Biochemist: How does a small helical binder cover a sheet where greasy side chains lie among charged ones, without stranding charges away from water? The target is a Paenibacillus PH (Pleckstrin Homology) domain-containing protein.

Target: MDHIAVLPYYRIQREVTGLAQEIEMNARTMTLYSDRIVTKYREFLITEVFDMSFRRMGDEGGFFYLHTSTGVFPYMVEIDPEPFIRIFQQVSIARLK

Starting minibinder: SEEERRRYREIFEAALKIASPEEVEFLRKFGPNDYEVIASFFLLKAKKNPEAAALLQKFFPDR

Modelled complex:
């Protein structure tokens, strides 16, 4: 199945080693299909996603949020997600009854 | 843990000192206990802010 759009995102994971704490920045992708959004560990049906929002932090990146029936899921992005959001909106409109 | 929470409060306060007014408003919505938000703030800010880069290295040295 061909994807419609891709948004690279990162997860910040905390590592505890001995007496020290570390963070790791793990690159991931969010992929939009006609019926779903797929992340590394989770899939969302398009009908489960009510909205997408973005809070700019620093230069172009910031915090991107999926507002879903099961909760709000945050993703760190380094690029402006507006193009991805607009495509999602188009896909959501196309699915209306 | 109490020691971990105290450390994150220190890091949070440092973030507030270098943040823009809009960034401060955002950070305060999550508070000092959201380590992922705070770390992400420093990672994003450090790309073009040397003070933020120094703080990132100080607080998260082996990332």

Structural biologist: Every structure and binding verdict here comes from computation, not experiment. The starting design has no reliably predicted binding mode.

Biochemist: So there are no dependable old contacts. Is the mutant with binder changes R7F, E23D and A39V likely to gain or lose affinity?

Structural biologist: A gain is predicted, making it the current lead. F7 meets target A20 and Q21, D23 pairs with target R55, and V39 rests against target I12 and I23. Added nonpolar surface and charge pairing may both help.

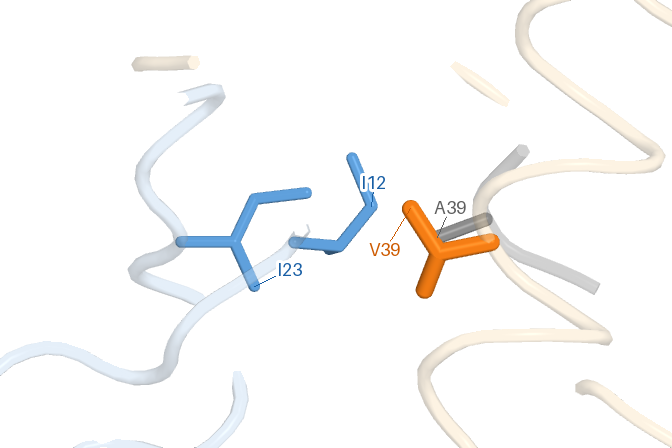
A39V beside target I12 and I23, with the old side chain gray, the new orange and target residues blue. Throughout, dashed lines are the polar contacts of just the one model drawn; the text goes by what most predictions agree on, which may be fewer bonds.

Biochemist: Binder F26 lies against target R55, M57 and F63, while F59 grazes target Q21. I can only afford improvements. Does F26Q with F59K qualify?

Structural biologist: No, predicted binding drops sharply, leaving no dependable placement. Glutamine may be too polar for that patch.

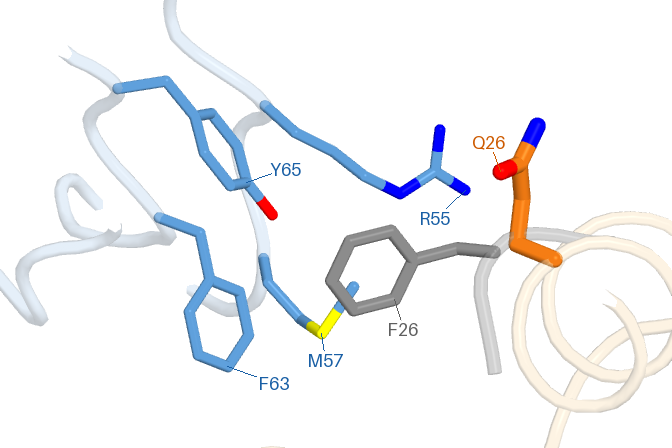
F26Q laid onto the earlier pose, with target R55, M57, F63 and Y65.

Biochemist: Should E36L, F41W and L44I leave binding intact? E36 engages target R11 and I12, F41 touches target M57, and L44 fits against target M57, G61, G62 and M76.

Structural biologist: Expect it to worsen greatly. No convincing complex emerges, perhaps because leucine cannot make E36's hydrogen bond or the reshaped hydrophobic residues fit poorly.

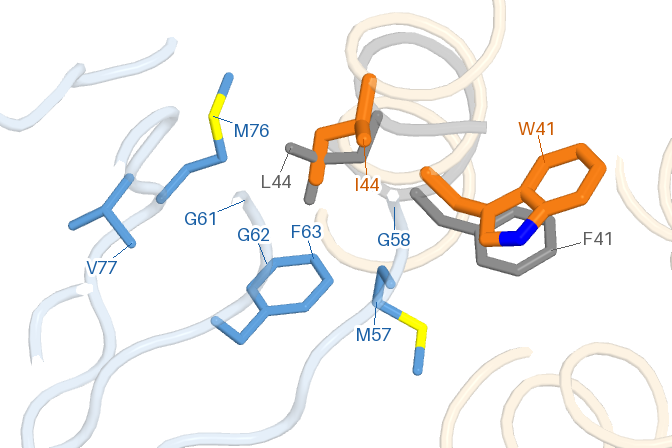
L44I and F41W near target M57, G61, G62, F63 and M76.

Biochemist: V39 touches target I12 and I23, and the binder's loop residue F60 touches target Q21 and I23. Gain or loss for V39T with F60D?

Structural biologist: A large predicted loss, with the docking uncertain. Both put polar groups near target I23, where shedding water is probably costly.

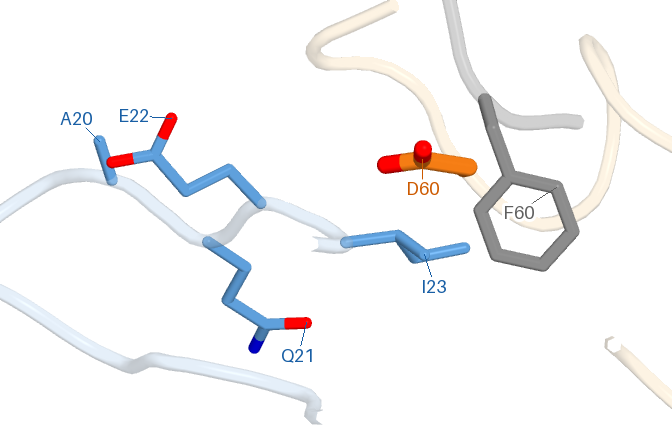
F60D beside target A20, Q21, E22 and I23.

Biochemist: Is V39M with F41Y worth funding? Those positions cover target I12 and I23, and target M57, respectively.

Structural biologist: No, modelled binding falls steeply and the placement becomes unreliable. Methionine's length or tyrosine's hydroxyl may be hard to accommodate.

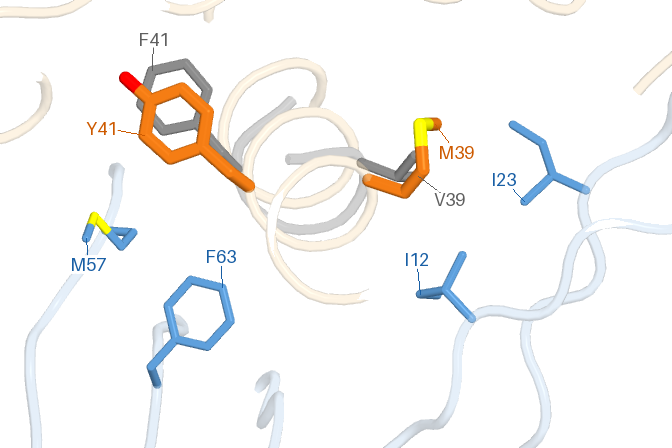
V39M and F41Y with target I12, I23, M57 and F63.

Biochemist: Would D23P with L44Y alter binding? D23 pairs with target R55, and L44 sits against target G61 and G62.

Structural biologist: It should become much worse. No clear arrangement is predicted. Proline removes the charge and may distort helix 2, while tyrosine could crowd the target's backbone.

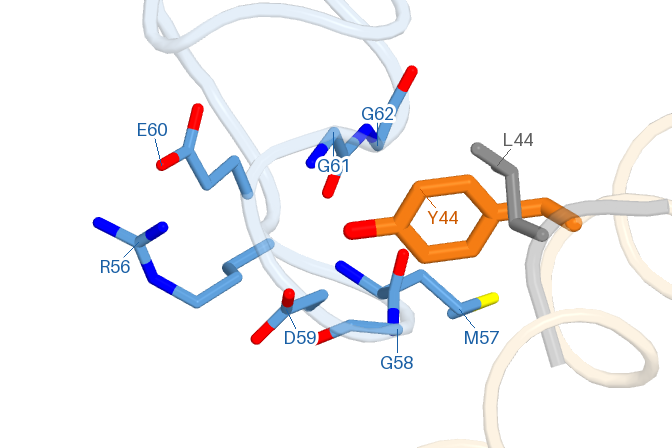
L44Y laid onto the earlier pose, beside target residues R56 through G62.

Biochemist: Assess F26M with E36Q. F26 contacts target R55, M57 and F63; E36 forms a salt bridge with target R11 and hydrogen-bonds to target I12's backbone.

Structural biologist: Predicted affinity rises, so this becomes the current lead. M26 retains target M57 and F63, and Q36 keeps the backbone bond, suggesting the charge is dispensable. Binder Y8, E22 and F30 also gain contacts with target R14, R55 and Y65, respectively.

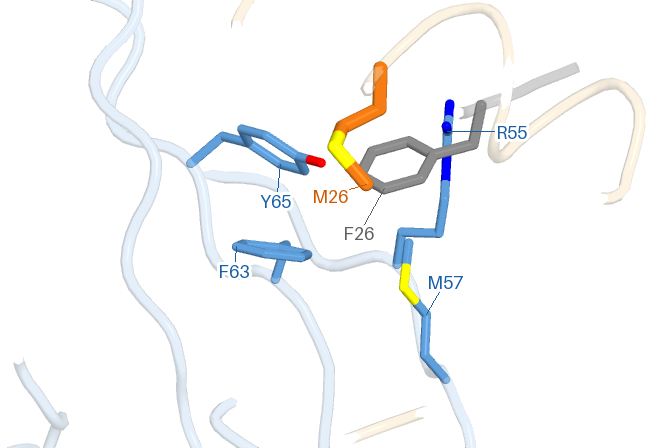
F26M among target R55, M57, F63 and Y65.

Biochemist: K29 only brushes target V72, and K47 pairs with target E78. Does K29F with K47R make my budget?

Structural biologist: It does; computed binding improves, and both carry forward. F29 covers target V72, plausibly extending the hydrophobic interface. Binder R47 and K48 pair with target D59, and binder V37 reaches target P74.

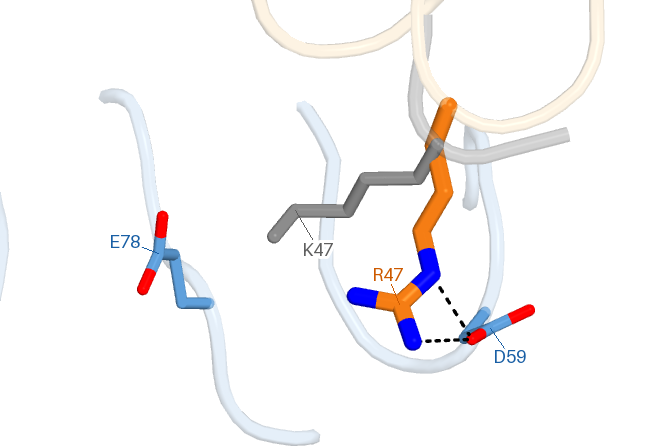
K47R with target D59 and E78.

Biochemist: Should binding hold with Q36D and S40A? Q36 bonds to target I12's backbone, and S40 nestles against target F63 and M76.

Structural biologist: Expect a severe decline, without a trustworthy complex. Aspartate may be too short for that bond, or serine's hydroxyl may matter.

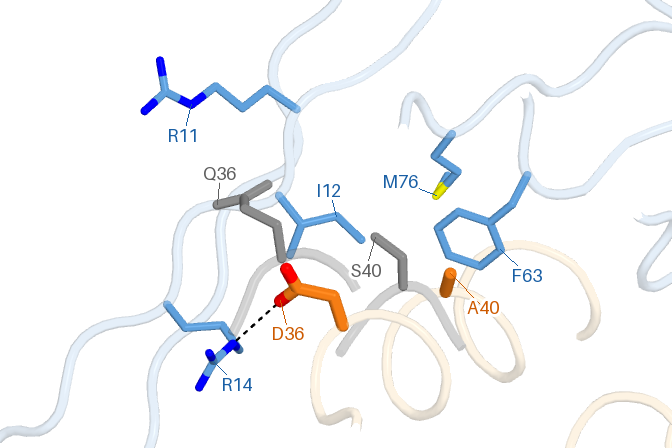
S40A and Q36D with target R11, I12, R14, F63 and M76.

Biochemist: Which way do F60I and P61N move affinity? F60 leans on target Q21 and I23; P61 has no consistent partner.

Structural biologist: Far down, in the prediction. I60 keeps only target I23, which binder R63 leaves. Losing the ring's reach or proline's rigidity may outweigh a new hydrogen bond from binder F59's backbone to target Q21.

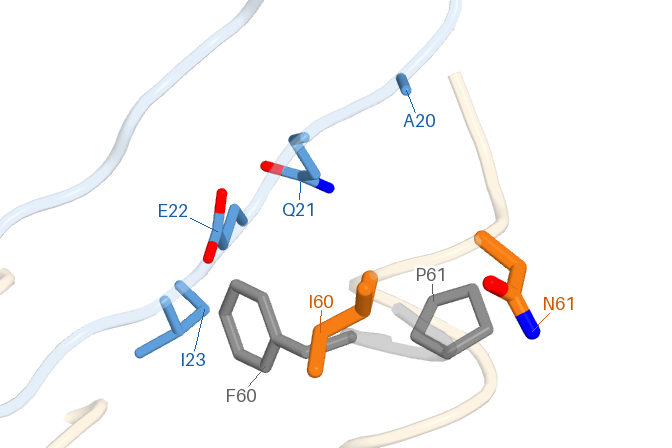
F60I and P61N near target A20, Q21, E22 and I23.

Biochemist: Y8 hydrogen-bonds to target R14, Q36 engages target R11 and I12, and K48 pairs with target D59. Do Y8I, Q36I and K48R together qualify?

Structural biologist: No, expected binding is much weaker. I8 disengages, I36 merely skims target I12, and R48 pairs with target E60. Binder F29 and F30 also lift off target V72. That and the lost backbone bond could be responsible.

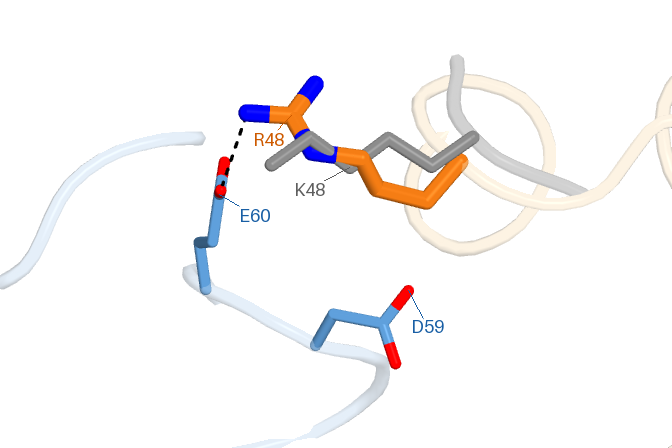
K48R with target D59 and E60, the old binder laid onto the new pose.

Biochemist: Y8 still bonds to target R14, and R47 pairs with target D59. Should Y8L with R47K leave binding unchanged?

Structural biologist: It is predicted to improve, giving a new current lead. L8 has no lasting contact, and K47 returns to target E78. Binder Y35, L43 and K48 gain packing against target I12, I23 and G58, respectively, so better overall seating may explain it.

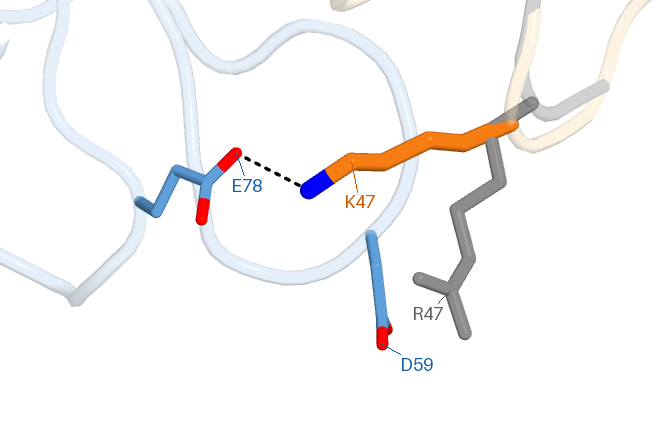
R47K with target D59 and E78.

Biochemist: Gain or loss for E4Y with Y35E? E4 pairs with target R14, and Y35 lies against target I12 and R14.

Structural biologist: Probably neither; predicted affinity holds, and the current lead stays. Y4 contacts and hydrogen-bonds to target R14 while E35 takes over the salt bridge, apparently an even trade.

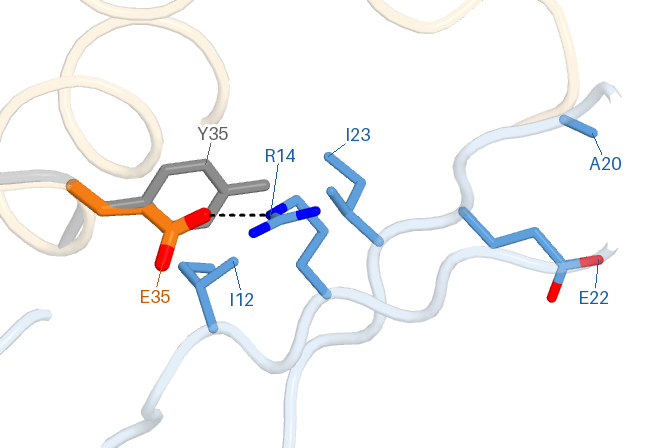
Y35E near target I12, R14 and I23.

Biochemist: E22 pairs with target R55, and V39 now touches only target I12. Is E22Q with V39I worth buying?

Structural biologist: No, predicted binding falls heavily. I39 adds target I23, but binder Y35 loses target I12, and Q22 just grazes target R56. The missing salt bridge or crowding by isoleucine may be the cost.

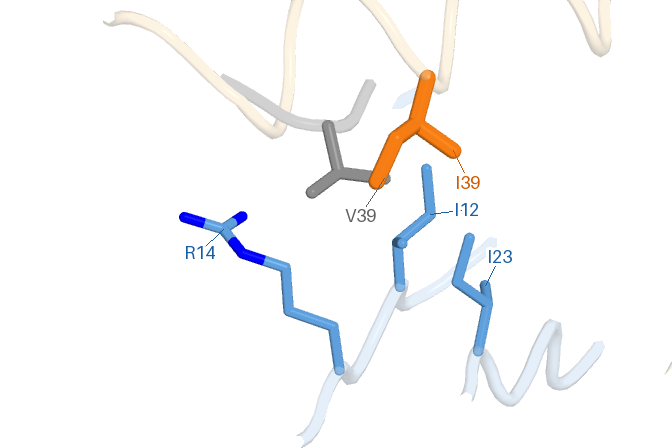
V39I with target I12, R14 and I23.

Biochemist: Would D23Y with L43F change binding? D23 pairs with target R55, and L43 sits among target I12, I23, M25 and M76.

Structural biologist: Greatly for the worse, the prediction says, with no settled docking. Phenylalanine may overfill that pocket, and tyrosine cannot replace aspartate's charge.

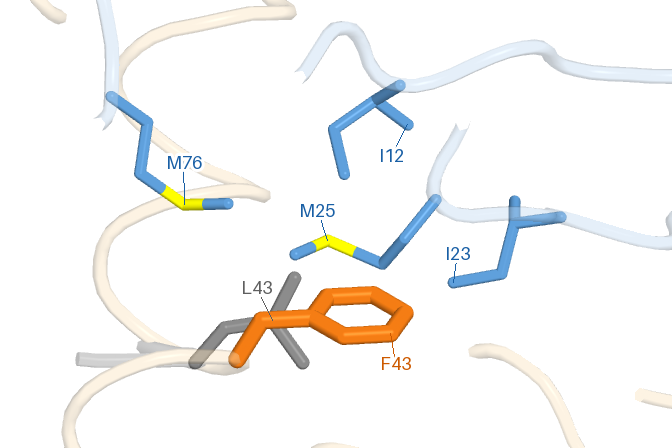
L43F among target I12, I23, M25 and M76.

Biochemist: Assess V37A with K48I. V37 contacts target F63 and P74; K48 runs along target G58 and D59.

Structural biologist: A large affinity loss is expected. I48 keeps those neighbors, but A37 hardly reaches target F63, and binder E22 and F30 lose target R55 and V72, respectively. Alanine may leave a gap that loosens nearby packing.

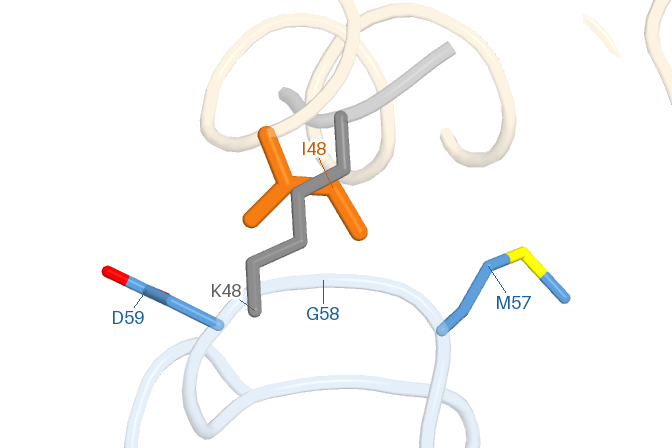
K48I beside target M57, G58 and D59.

Biochemist: L8 has no regular partner, and L43 touches target I12, I23, M25 and M76. Does L8K with L43V qualify?

Structural biologist: It doesn't; modelled binding goes down. V43 retains target M25 and M76 but misses both isoleucines, suggesting valine is too short.

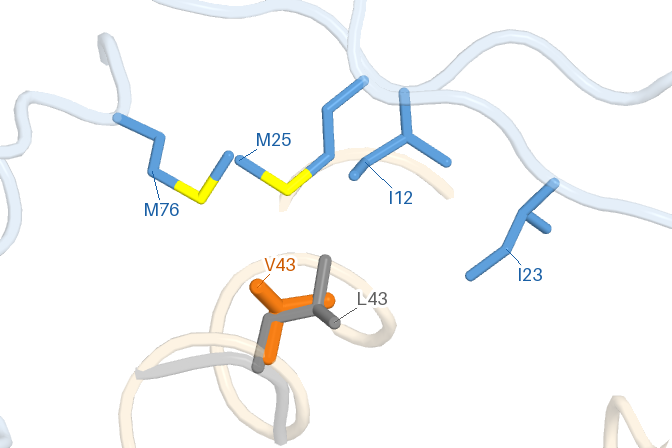
L43V among target I12, I23, M25 and M76.

Biochemist: Which design comes out best?

Structural biologist: The current lead, predicted to bind far better than the start, with a confidently modelled interface. It carries R7F, Y8L, E23D, F26M, K29F, E36Q and A39V, with position 47 back to lysine.

Final design: SEEERRFLREIFEAALKIASPEDVEMLRFFGPNDYQVIVSFFLLKAKKNPEAAALLQKFFPDR

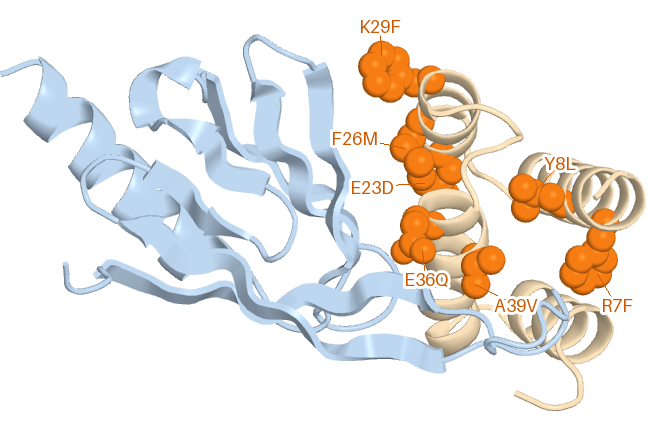
The final complex, with the target pale blue, the binder pale orange and side chains differing from the start as orange spheres.

Biochemist: What does this target want from a binder?

Structural biologist: Changes come in groups, so individual preferences are inferences. The predictions favor closely fitted side chains on binder helix 3: V37, V39, small S40, F41, L43 and L44, over target I12, I23, M57, F63 and M76. Nonpolar binder M26, F29, F30 and F60 extend that surface.

Around it, they favor acidic E22 and D23 facing target R55, Q36 bonding to target I12's backbone, and a basic residue at binder position 47 near target E78 or D59. They argue against removing those acids, putting polar groups on the hydrophobic contacts, shortening binder V37 or L43, or forcing larger rings into binder positions 41, 43 and 44.